# Variants of an antibody Fv designed against LYR motif-containing protein 9

Target, LYR motif-containing protein 9: MGLSANGLRDSITTGRQLYKYLLRACKCLPSGASQHYRHSIKQSFKQHINETNPERIKEIIERSLEDADWVLKKYK

Starting Fv: VH: QVQLVQSGAEVKKPGASVKVSCKAFGYTFTDFYMHWVRQAPGQGLEWVGWIYPDSGETRYAQKFQGRVTMTRDTSISTAYMELSRLRSDDTAVYYCARDPDPTVDDGGSWGQGTMVTVSS VL: DIQMTQSPSSVSASVGDRVTIACQASKYILFFLNWYQQRPGKAPQLLIYKANNLASGVPSRFSGSGSGTDFTLTINSLQPEDFATYYCQQDGNGRLTFGGGTKLEIK

The two are predicted to dock like this:
């Protein structure tokens, strides 16, 4: 695992920060999985990049980090 | 190619236990999470839990905590699910299902299902 | 826990019709949504993974869309073999949750 999420997770408060974090986390995955999830992340963030409700942004960040943890666990 | 073959149907009385087996063929058994999913007659799908065959690590749906145990024998590529203190609403088809993985170009595989009937 | 709400619970349609099935998650699940087809008496089969990726061997008349909380399965030009029950399922946090299912019946 090239990236620890704990310190970086506490600093993630925007969709842009989340996006950058998730793309870096993909580098810890095998090549095929990395390409697959990178594509999925880019497509999904086009749909959410304009969210302005702070509570919804927080919810998106929390859930996305949980999902990333699970994916990284499956491929370690 | 990939195939999951489950043990045969079981008829049990309330309070008993049942242990269902799922033998894997055509892939490296220890590389993939194995899920157990049940379906009561005429009802939808309900996740029971998973086991990671390499480590033996498990995770169970809250509803089944304390009643389900998932194990495996890596020497024969077989996963097991044991459900204890059976009651009539545990009557269902129980499926094993390999977790899908986009890196191996298949969507996973499901066993044929094992009917477990709990009646007095 | 994340709850998955499918609608409609059943739909009647004719061969050649276009059918859409909706699935809503109680929390954001980004793109961690799968669609399964289950024919009577058979085990479920994966149709769509990660919201919009067709599983191997699935005909192109099937498509998935959505992310976040609202997802759709679309079947264009319905065929006789498509009359089955469809389930959405989230798997993003290592705990799987299925929708209640949508039974697609011939009209």
């Amino acid at each position: 695992m090239g990236l620890s999420a704990n310190g970086l997770r506490d600093s993630i408060t925007t969709g842009r920060q989340l996006y950058k974090y998730l793309l870096r986390a993909c580098k810890c995955l095998p090549s095929g999985a990395s390409q697959h999830y990178r594509h999925s992340i880019k497509q999904s963030f086009k749909q959410h990049i304009n969210e302005t409700n702070p509570e919804r942004i927080k919810e998106i960040i929390e859930r996305s980090l949980e999902d990333a943890d699970w994916v990284l666990k499956k491929y370690k | 190619q990939v195939q999951l073959v489950q043990s045969g149907a079981e008829v049990k009385k309330p309070g008993a236990s049942v242990k269902v087996s799922c033998k894997a063929f055509g892939y490296t058994f220890t590389d993939f999470y194995m899920h157990w999913v049940r379906q009561a007659p005429g009802q939808g799908l309900e996740w029971v839990g998973w086991i990671y065959p390499d480590s033996g690590e498990t995770r169970y749906a809250q509803k089944f905590q304390g009643r389900v145990t998932m194990t495996r024998d890596t020497s024969i590529s077989t996963a097991y699910m044991e459900l204890s203190r059976l009651r009539s609403d545990d009557t269902a088809v129980y499926y094993c299902a390999r977790d899908p993985d986009p890196t191996v170009d298949d969507g996973g595989s499901w066993g044929q299902g094992t009917m477990v009937t709990v009646s007095s | 826990d994340i709850q998955m709400t499918q609608s409609p619970s059943s739909v009647s349609a004719s061969v050649g019709d276009r059918v859409t099935i909706a699935c809503q998650a109680s929390k954001y699940i980004l793109f961690f949504l799968n669609w399964y087809q289950q024919r009577p008496g058979k085990a479920p089969q994966l149709l769509i993974y990660k919201a919009n990726n067709l599983a191997s061997g699935v005909p192109s008349r099937f498509s998935g869309s959505g992310s976040g909380t609202d997802f759709t399965l679309t079947i264009n030009s319905l065929q006789p073999e498509d009359f089955a029950t469809y389930y959405c399922q989230q798997d993003g946090n290592g705990r799987l949750t299925f929708g209640g299912g949508t039974k697609l019946e011939i009209k």

The site was helical and combined aromatic target residues (Tyr37, Trp70, Tyr75) with charged ones (Arg63, Asp67, Lys73, Lys74). In the binder's heavy chain (HC), Tyr33 and Trp50 rested against target Trp70, and Asp99 paired with target Lys74. In its light chain (LC), Phe31 covered target Tyr37, Ser40, Ile41 and Ser44. Numbering is sequential along each chain.

All structures and effects were computed, and none was measured experimentally.

## 1. HC Glu57Arg

HC Glu57, in CDR-H2, formed a salt bridge with target Lys73. According to the structural model, Glu57Arg greatly decreased binding. The mutant could not be placed reliably, probably because charge reversal turned attraction into repulsion.

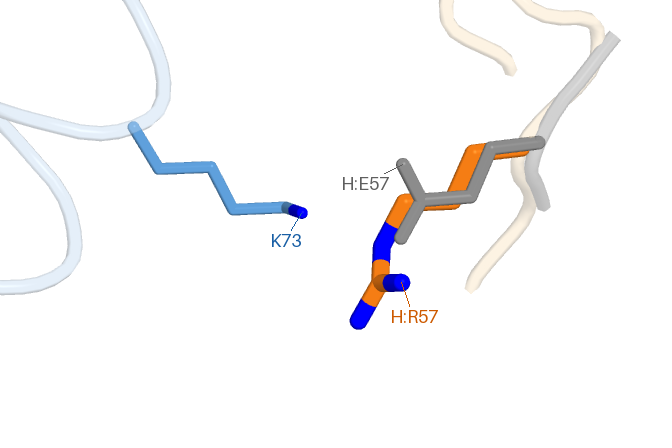
HC Glu57Arg overlaid on the earlier pose near target Lys73, with the old side chain gray, the new one orange and target residues blue. Dashes in these pictures mark polar contacts in a single prediction; only those that persist from model to model count as bonds in the text.

## 2. HC Arg59Gly

HC Arg59, also in CDR-H2, grazed target Trp70. The Arg59Gly change was predicted to be roughly neutral and was not kept. Glycine made no stable contact, and LC Asn93 left target Arg63, suggesting that neither contact contributed much.

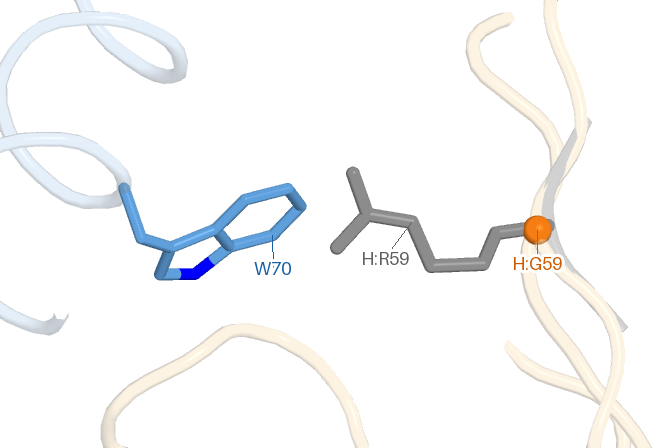
HC Arg59Gly beside target Trp70.

## 3. LC Tyr28Asp

LC Tyr28, in CDR-L1, lay against target Ile60 and shared a backbone hydrogen bond with target Arg63. In the Tyr28Asp mutant, predicted recognition was far poorer than in the starting design. No dependable binding mode emerged. A short carboxylate presumably could not replace the ring's packing.

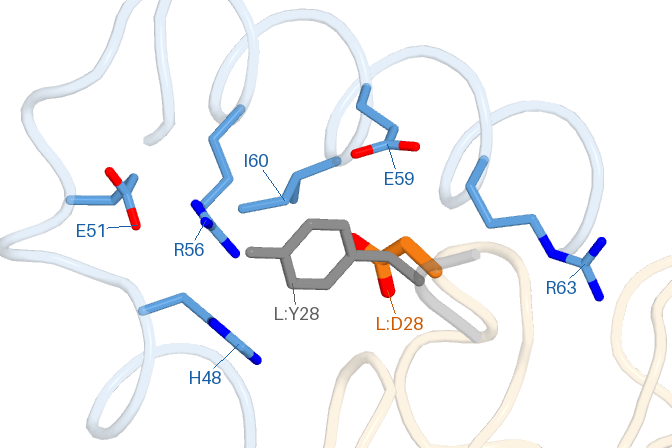
LC Tyr28Asp overlaid on the earlier pose, with target His48, Glu59, Ile60 and Arg63.

## 4. LC Phe32Trp

LC Phe32, in CDR-L1, contacted target Tyr37, Asp67 and Val71. With Phe32Trp, the Fv was expected to bind much worse. Its placement became uncertain, perhaps because the larger indole did not fit.

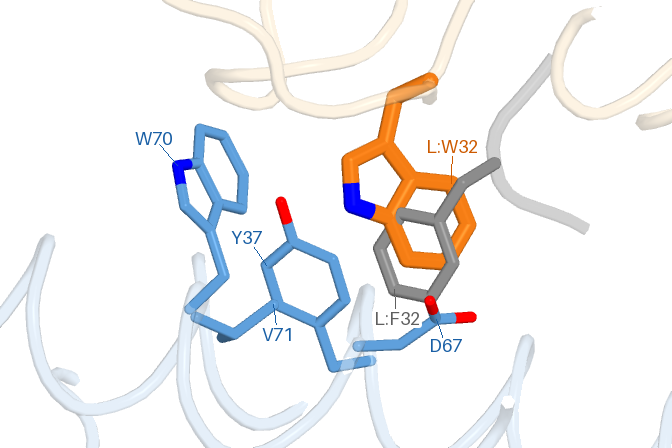
LC Phe32Trp with target Tyr37, Asp67, Trp70 and Val71.

## 5. LC Tyr49Asn

The framework residue LC Tyr49 brushed target His36. The computed verdict on Tyr49Asn was an improved binder, and the edit was carried forward. Asparagine made no persistent target contact, and LC Lys50 lost its packing against target Tyr37. These contacts did not explain the gain.

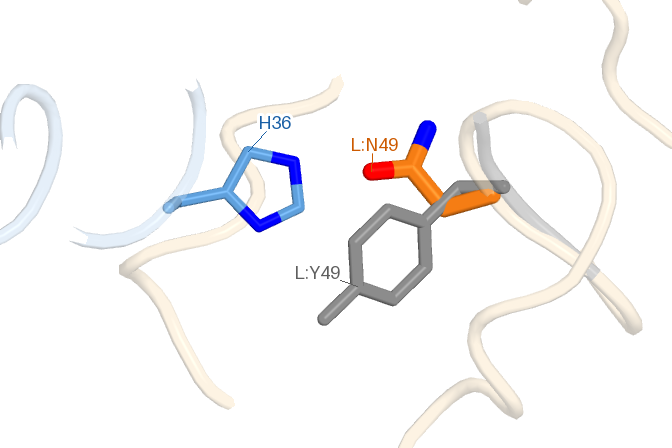
LC Tyr49Asn beside target His36.

## 6. HC Thr103Ser

HC Thr103, in CDR-H3, sat against target Gly32 and Ala33. By the model's reckoning, Thr103Ser gave a weaker binder than the best design so far. Serine retained both contacts, while LC Lys50 gained packing against target His36 and Tyr37. Threonine's methyl group may have provided a closer fit or a steadier loop.

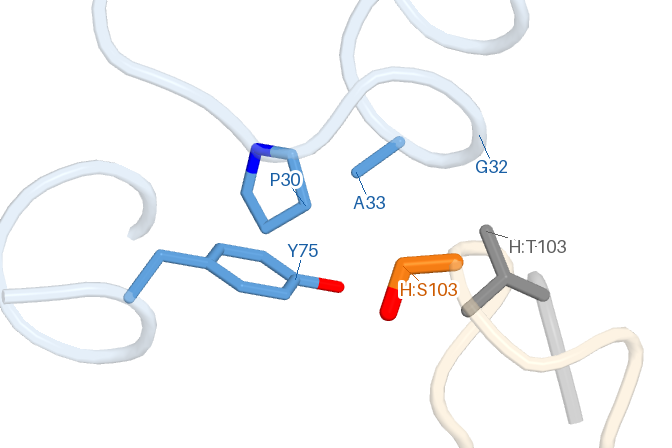
HC Thr103Ser with target Pro30, Gly32, Ala33 and Tyr75.

## 7. LC Phe32Ile

The ring of LC Phe32 lay against target Tyr37, Asp67 and Val71. In the model, Phe32Ile increased binding, and it was retained alongside LC Tyr49Asn.

Isoleucine only skimmed target Lys74, but new packing joined LC Lys27 to target Arg63, LC Leu30 to target Ser64, and HC Pro102 to target Tyr75. HC Pro102 left target His36, and HC Asp101 lost its hydrogen bond to target Tyr75. A like-charge approach between LC Lys50 and target Lys74 also disappeared. Together with the tryptophan result, this suggested that a smaller side chain let the surrounding loops settle more favorably.

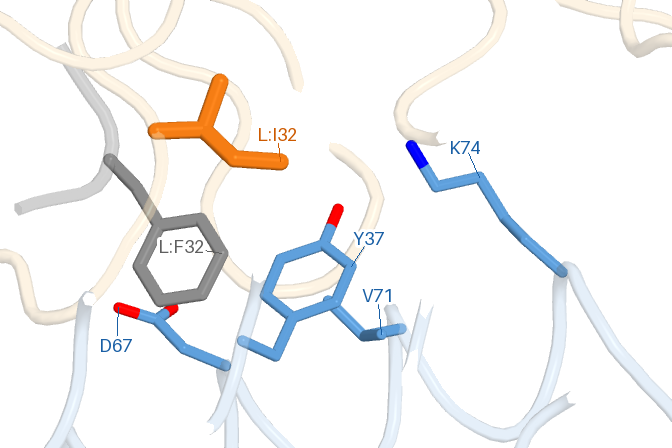
LC Phe32Ile with target Tyr37, Asp67, Val71 and Lys74.

## 8. LC Gly92Glu

LC Gly92, in CDR-L3, lightly touched target Arg63 and Asp67. The Gly92Glu change was predicted to hurt binding severely. The new carboxylate lay near target Glu66, a likely source of repulsion. HC Pro102 also lost contact with target Tyr37, as did HC Thr103 with target Ala33.

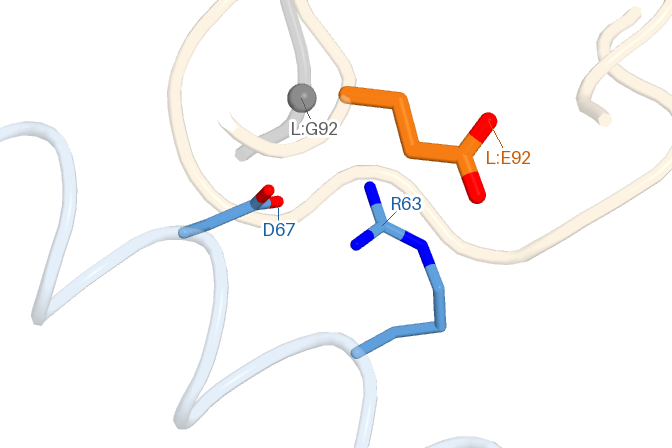
LC Gly92Glu with target Arg63 and Asp67.

## 9. LC Asp91Ser

LC Asp91, in CDR-L3, packed against and hydrogen-bonded to target Trp70 and formed a salt bridge with target Lys74. In the Asp91Ser mutant, modelled recognition about equalled that of the best design so far, and aspartate stayed. Serine made only a backbone hydrogen bond to target Trp70, so the salt bridge appeared dispensable.

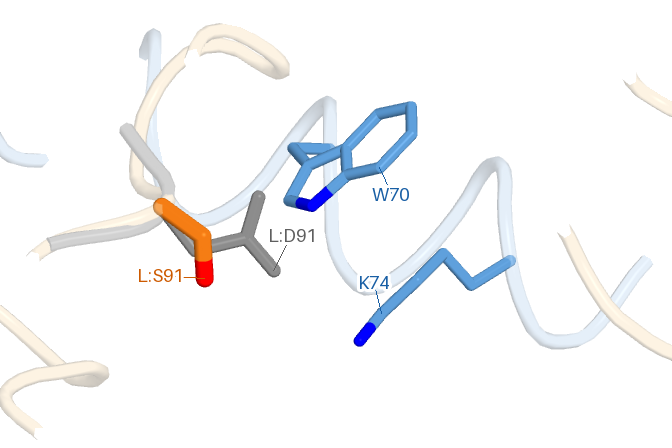
LC Asp91Ser with target Trp70 and Lys74.

## 10. LC Gly94Asp

LC Gly94, in CDR-L3, made marginal contact with target Trp70. With Gly94Asp, the Fv was expected to bind far worse. No reliable complex was obtained. The loop may have needed glycine's small size or backbone freedom.

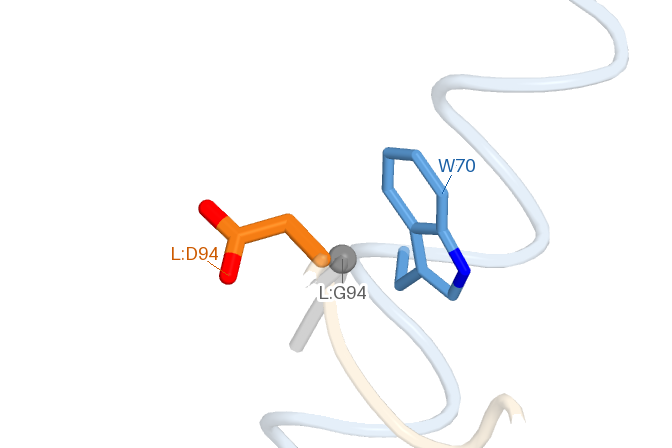
LC Gly94Asp beside target Trp70.

## 11. LC Tyr28Gln

LC Tyr28 now packed against target His48, Ile60 and Arg63, with backbone hydrogen bonds to target Glu59 and Arg63. The computed verdict on Tyr28Gln was a roughly equivalent binder, and tyrosine was kept.

Glutamine hydrogen-bonded to target Ser44 and His48 and preserved the backbone bond to target Arg63. HC Thr103 exchanged target Ala33 for Pro30, and HC Pro102 left target Tyr37. The new polar bonds plausibly offset the lost ring packing.

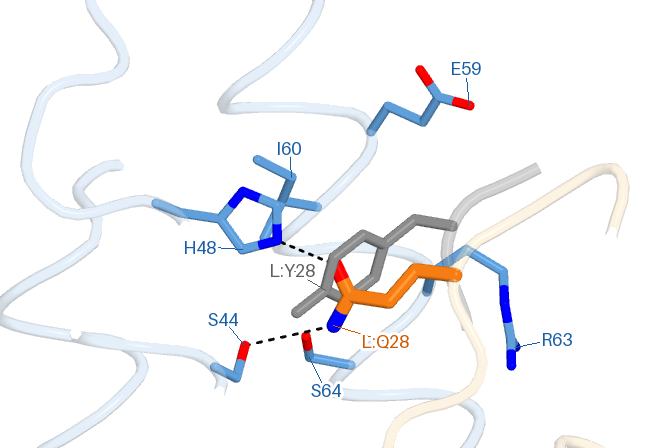
LC Tyr28Gln with target Ser44, His48, Glu59, Ile60 and Arg63.

## 12. LC Gly94Ile

LC Gly94 lay just within reach of target Trp70. By the model's reckoning, Gly94Ile gave a weaker binder than the best design so far. Isoleucine packed against that tryptophan, but neighboring LC Asn93 lost contact with target Glu66. The branched side chain may have strained the loop.

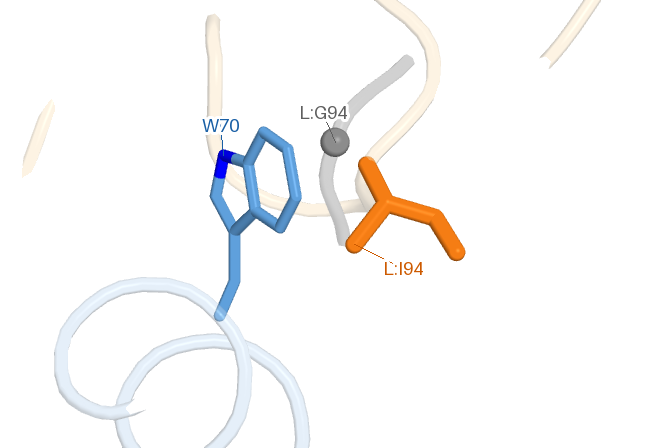
LC Gly94Ile beside target Trp70.

## 13. HC Pro102Tyr

HC Pro102, in CDR-H3, rested on target Tyr37 and Tyr75. According to the model, Pro102Tyr left binding essentially unaffected, and it was not adopted. Tyrosine contacted target His36 and Tyr37. Meanwhile, LC Asp91 lost its packing and hydrogen bond with target Trp70, and LC Asn93 left target Glu66. Gains and losses apparently cancelled.

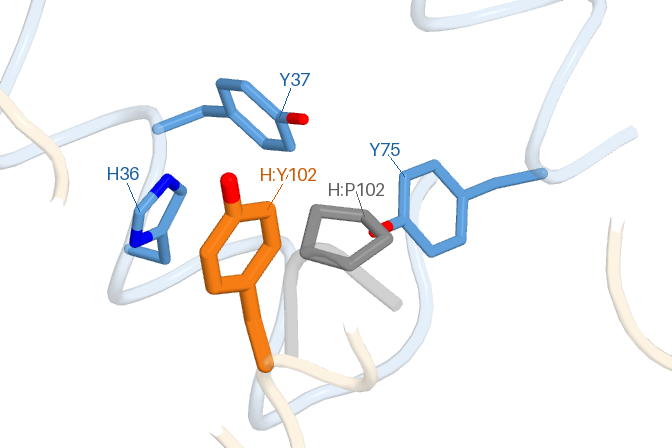
HC Pro102Tyr with target His36, Tyr37 and Tyr75.

## 14. LC Tyr28Thr

LC Tyr28 engaged target His48, Glu59, Ile60 and Arg63. The Tyr28Thr change was predicted to hurt binding greatly. Only the backbone hydrogen bond to target Arg63 survived. Threonine was probably too short to reach target His48, which both tyrosine and glutamine contacted.

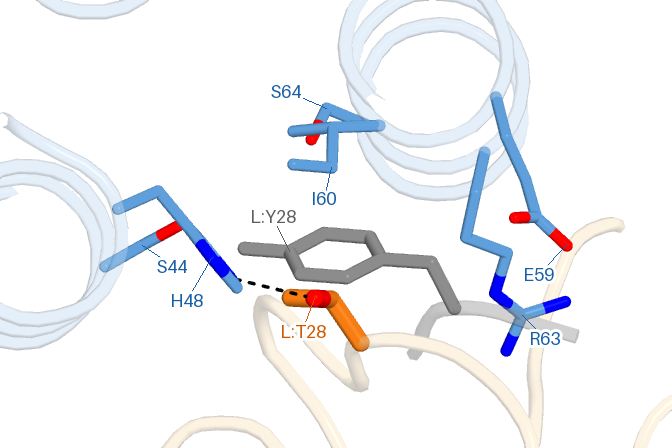
LC Tyr28Thr with target Ser44, His48, Glu59, Ile60 and Arg63.

## 15. LC Gly94Phe

LC Gly94 offered only a glancing contact with target Trp70. In the Gly94Phe mutant, predicted recognition was far poorer than in the best design so far. The ring nevertheless contacted target Asp69, Trp70 and Lys73. Acidic, aliphatic and aromatic replacements had all fared worse, pointing to a loop shape that depended on glycine.

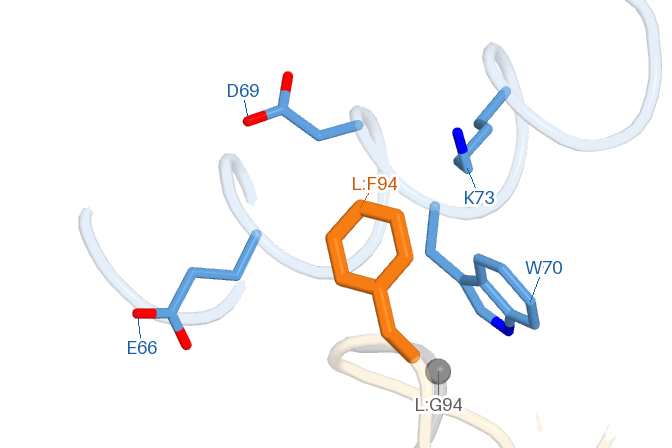
LC Gly94Phe with target Glu66, Asp69, Trp70 and Lys73.

## 16. LC Tyr28Arg

LC Tyr28 lay against target His48, Ile60 and Arg63. With Tyr28Arg, the Fv was expected to bind much worse. The model found no convincing placement. Arginine had ample length, but its positive charge may have been poorly tolerated beside target Arg63.

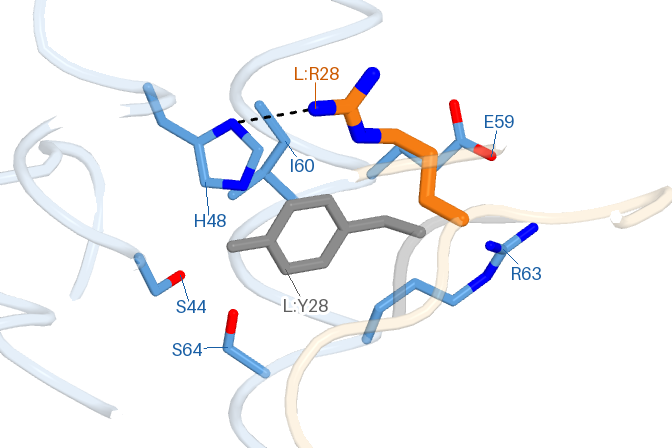
LC Tyr28Arg with target Ser44, His48, Glu59, Ile60 and Arg63.

## 17. LC Gly92Ser

LC Gly92 grazed target Arg63 and Asp67. The computed verdict on Gly92Ser was an improved binder, and the edit was kept. Serine hydrogen-bonded to target Arg63, while LC Asn93 left target Glu66 and HC Arg59 approached the like-charged target Lys73. A small hydroxyl side chain probably supplied a useful bond without the repulsion that glutamate met.

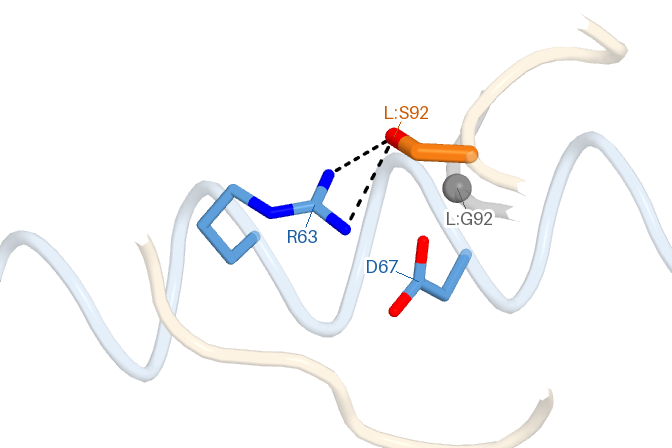
LC Gly92Ser with target Arg63 and Asp67.

## Best design and preferences of the site

The best design carried LC Tyr49Asn + Phe32Ile + Gly92Ser. It was predicted to bind far better than the starting Fv, with moderate confidence in the modelled interface.

Final Fv: VH: QVQLVQSGAEVKKPGASVKVSCKAFGYTFTDFYMHWVRQAPGQGLEWVGWIYPDSGETRYAQKFQGRVTMTRDTSISTAYMELSRLRSDDTAVYYCARDPDPTVDDGGSWGQGTMVTVSS VL: DIQMTQSPSSVSASVGDRVTIACQASKYILFILNWYQQRPGKAPQLLINKANNLASGVPSRFSGSGSGTDFTLTINSLQPEDFATYYCQQDSNGRLTFGGGTKLEIK

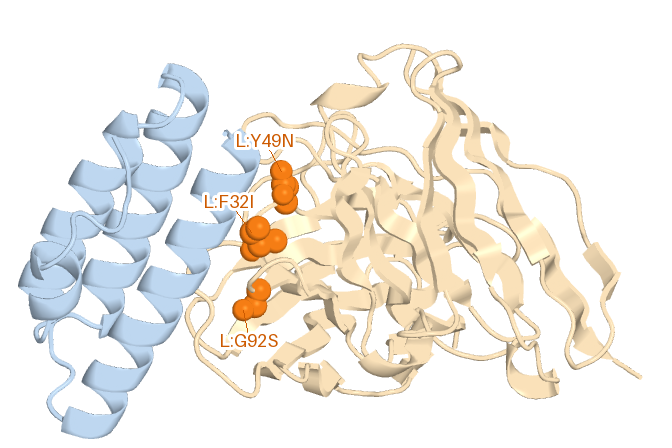
The final complex, with the target pale blue, the binder pale orange and side chains differing from the start as orange spheres.

The predictions favored a broad CDR-L1 surface, with LC Tyr28, Leu30 and Phe31 spread across the target helices. LC position 28 called for a long, uncharged side chain capable of hydrogen bonding, either tyrosine or glutamine. Smaller residues were preferred over the original aromatics at LC 32 (isoleucine) and LC 49 (asparagine), and serine at LC 92 suited target Arg63.

In the heavy chain, the predictions favored acidic Glu57 opposite target Lys73 and Thr103 against target Gly32 and Ala33. HC Tyr33 and Trp50 still covered target Trp70, and HC Asp99 paired with target Lys74, although these, like LC Leu30 and Phe31, were never varied.

The models disfavored charge reversal at HC 57, charged or short residues at LC 28, tryptophan at LC 32, glutamate at LC 92, and every tested replacement of LC Gly94, even those that added contacts.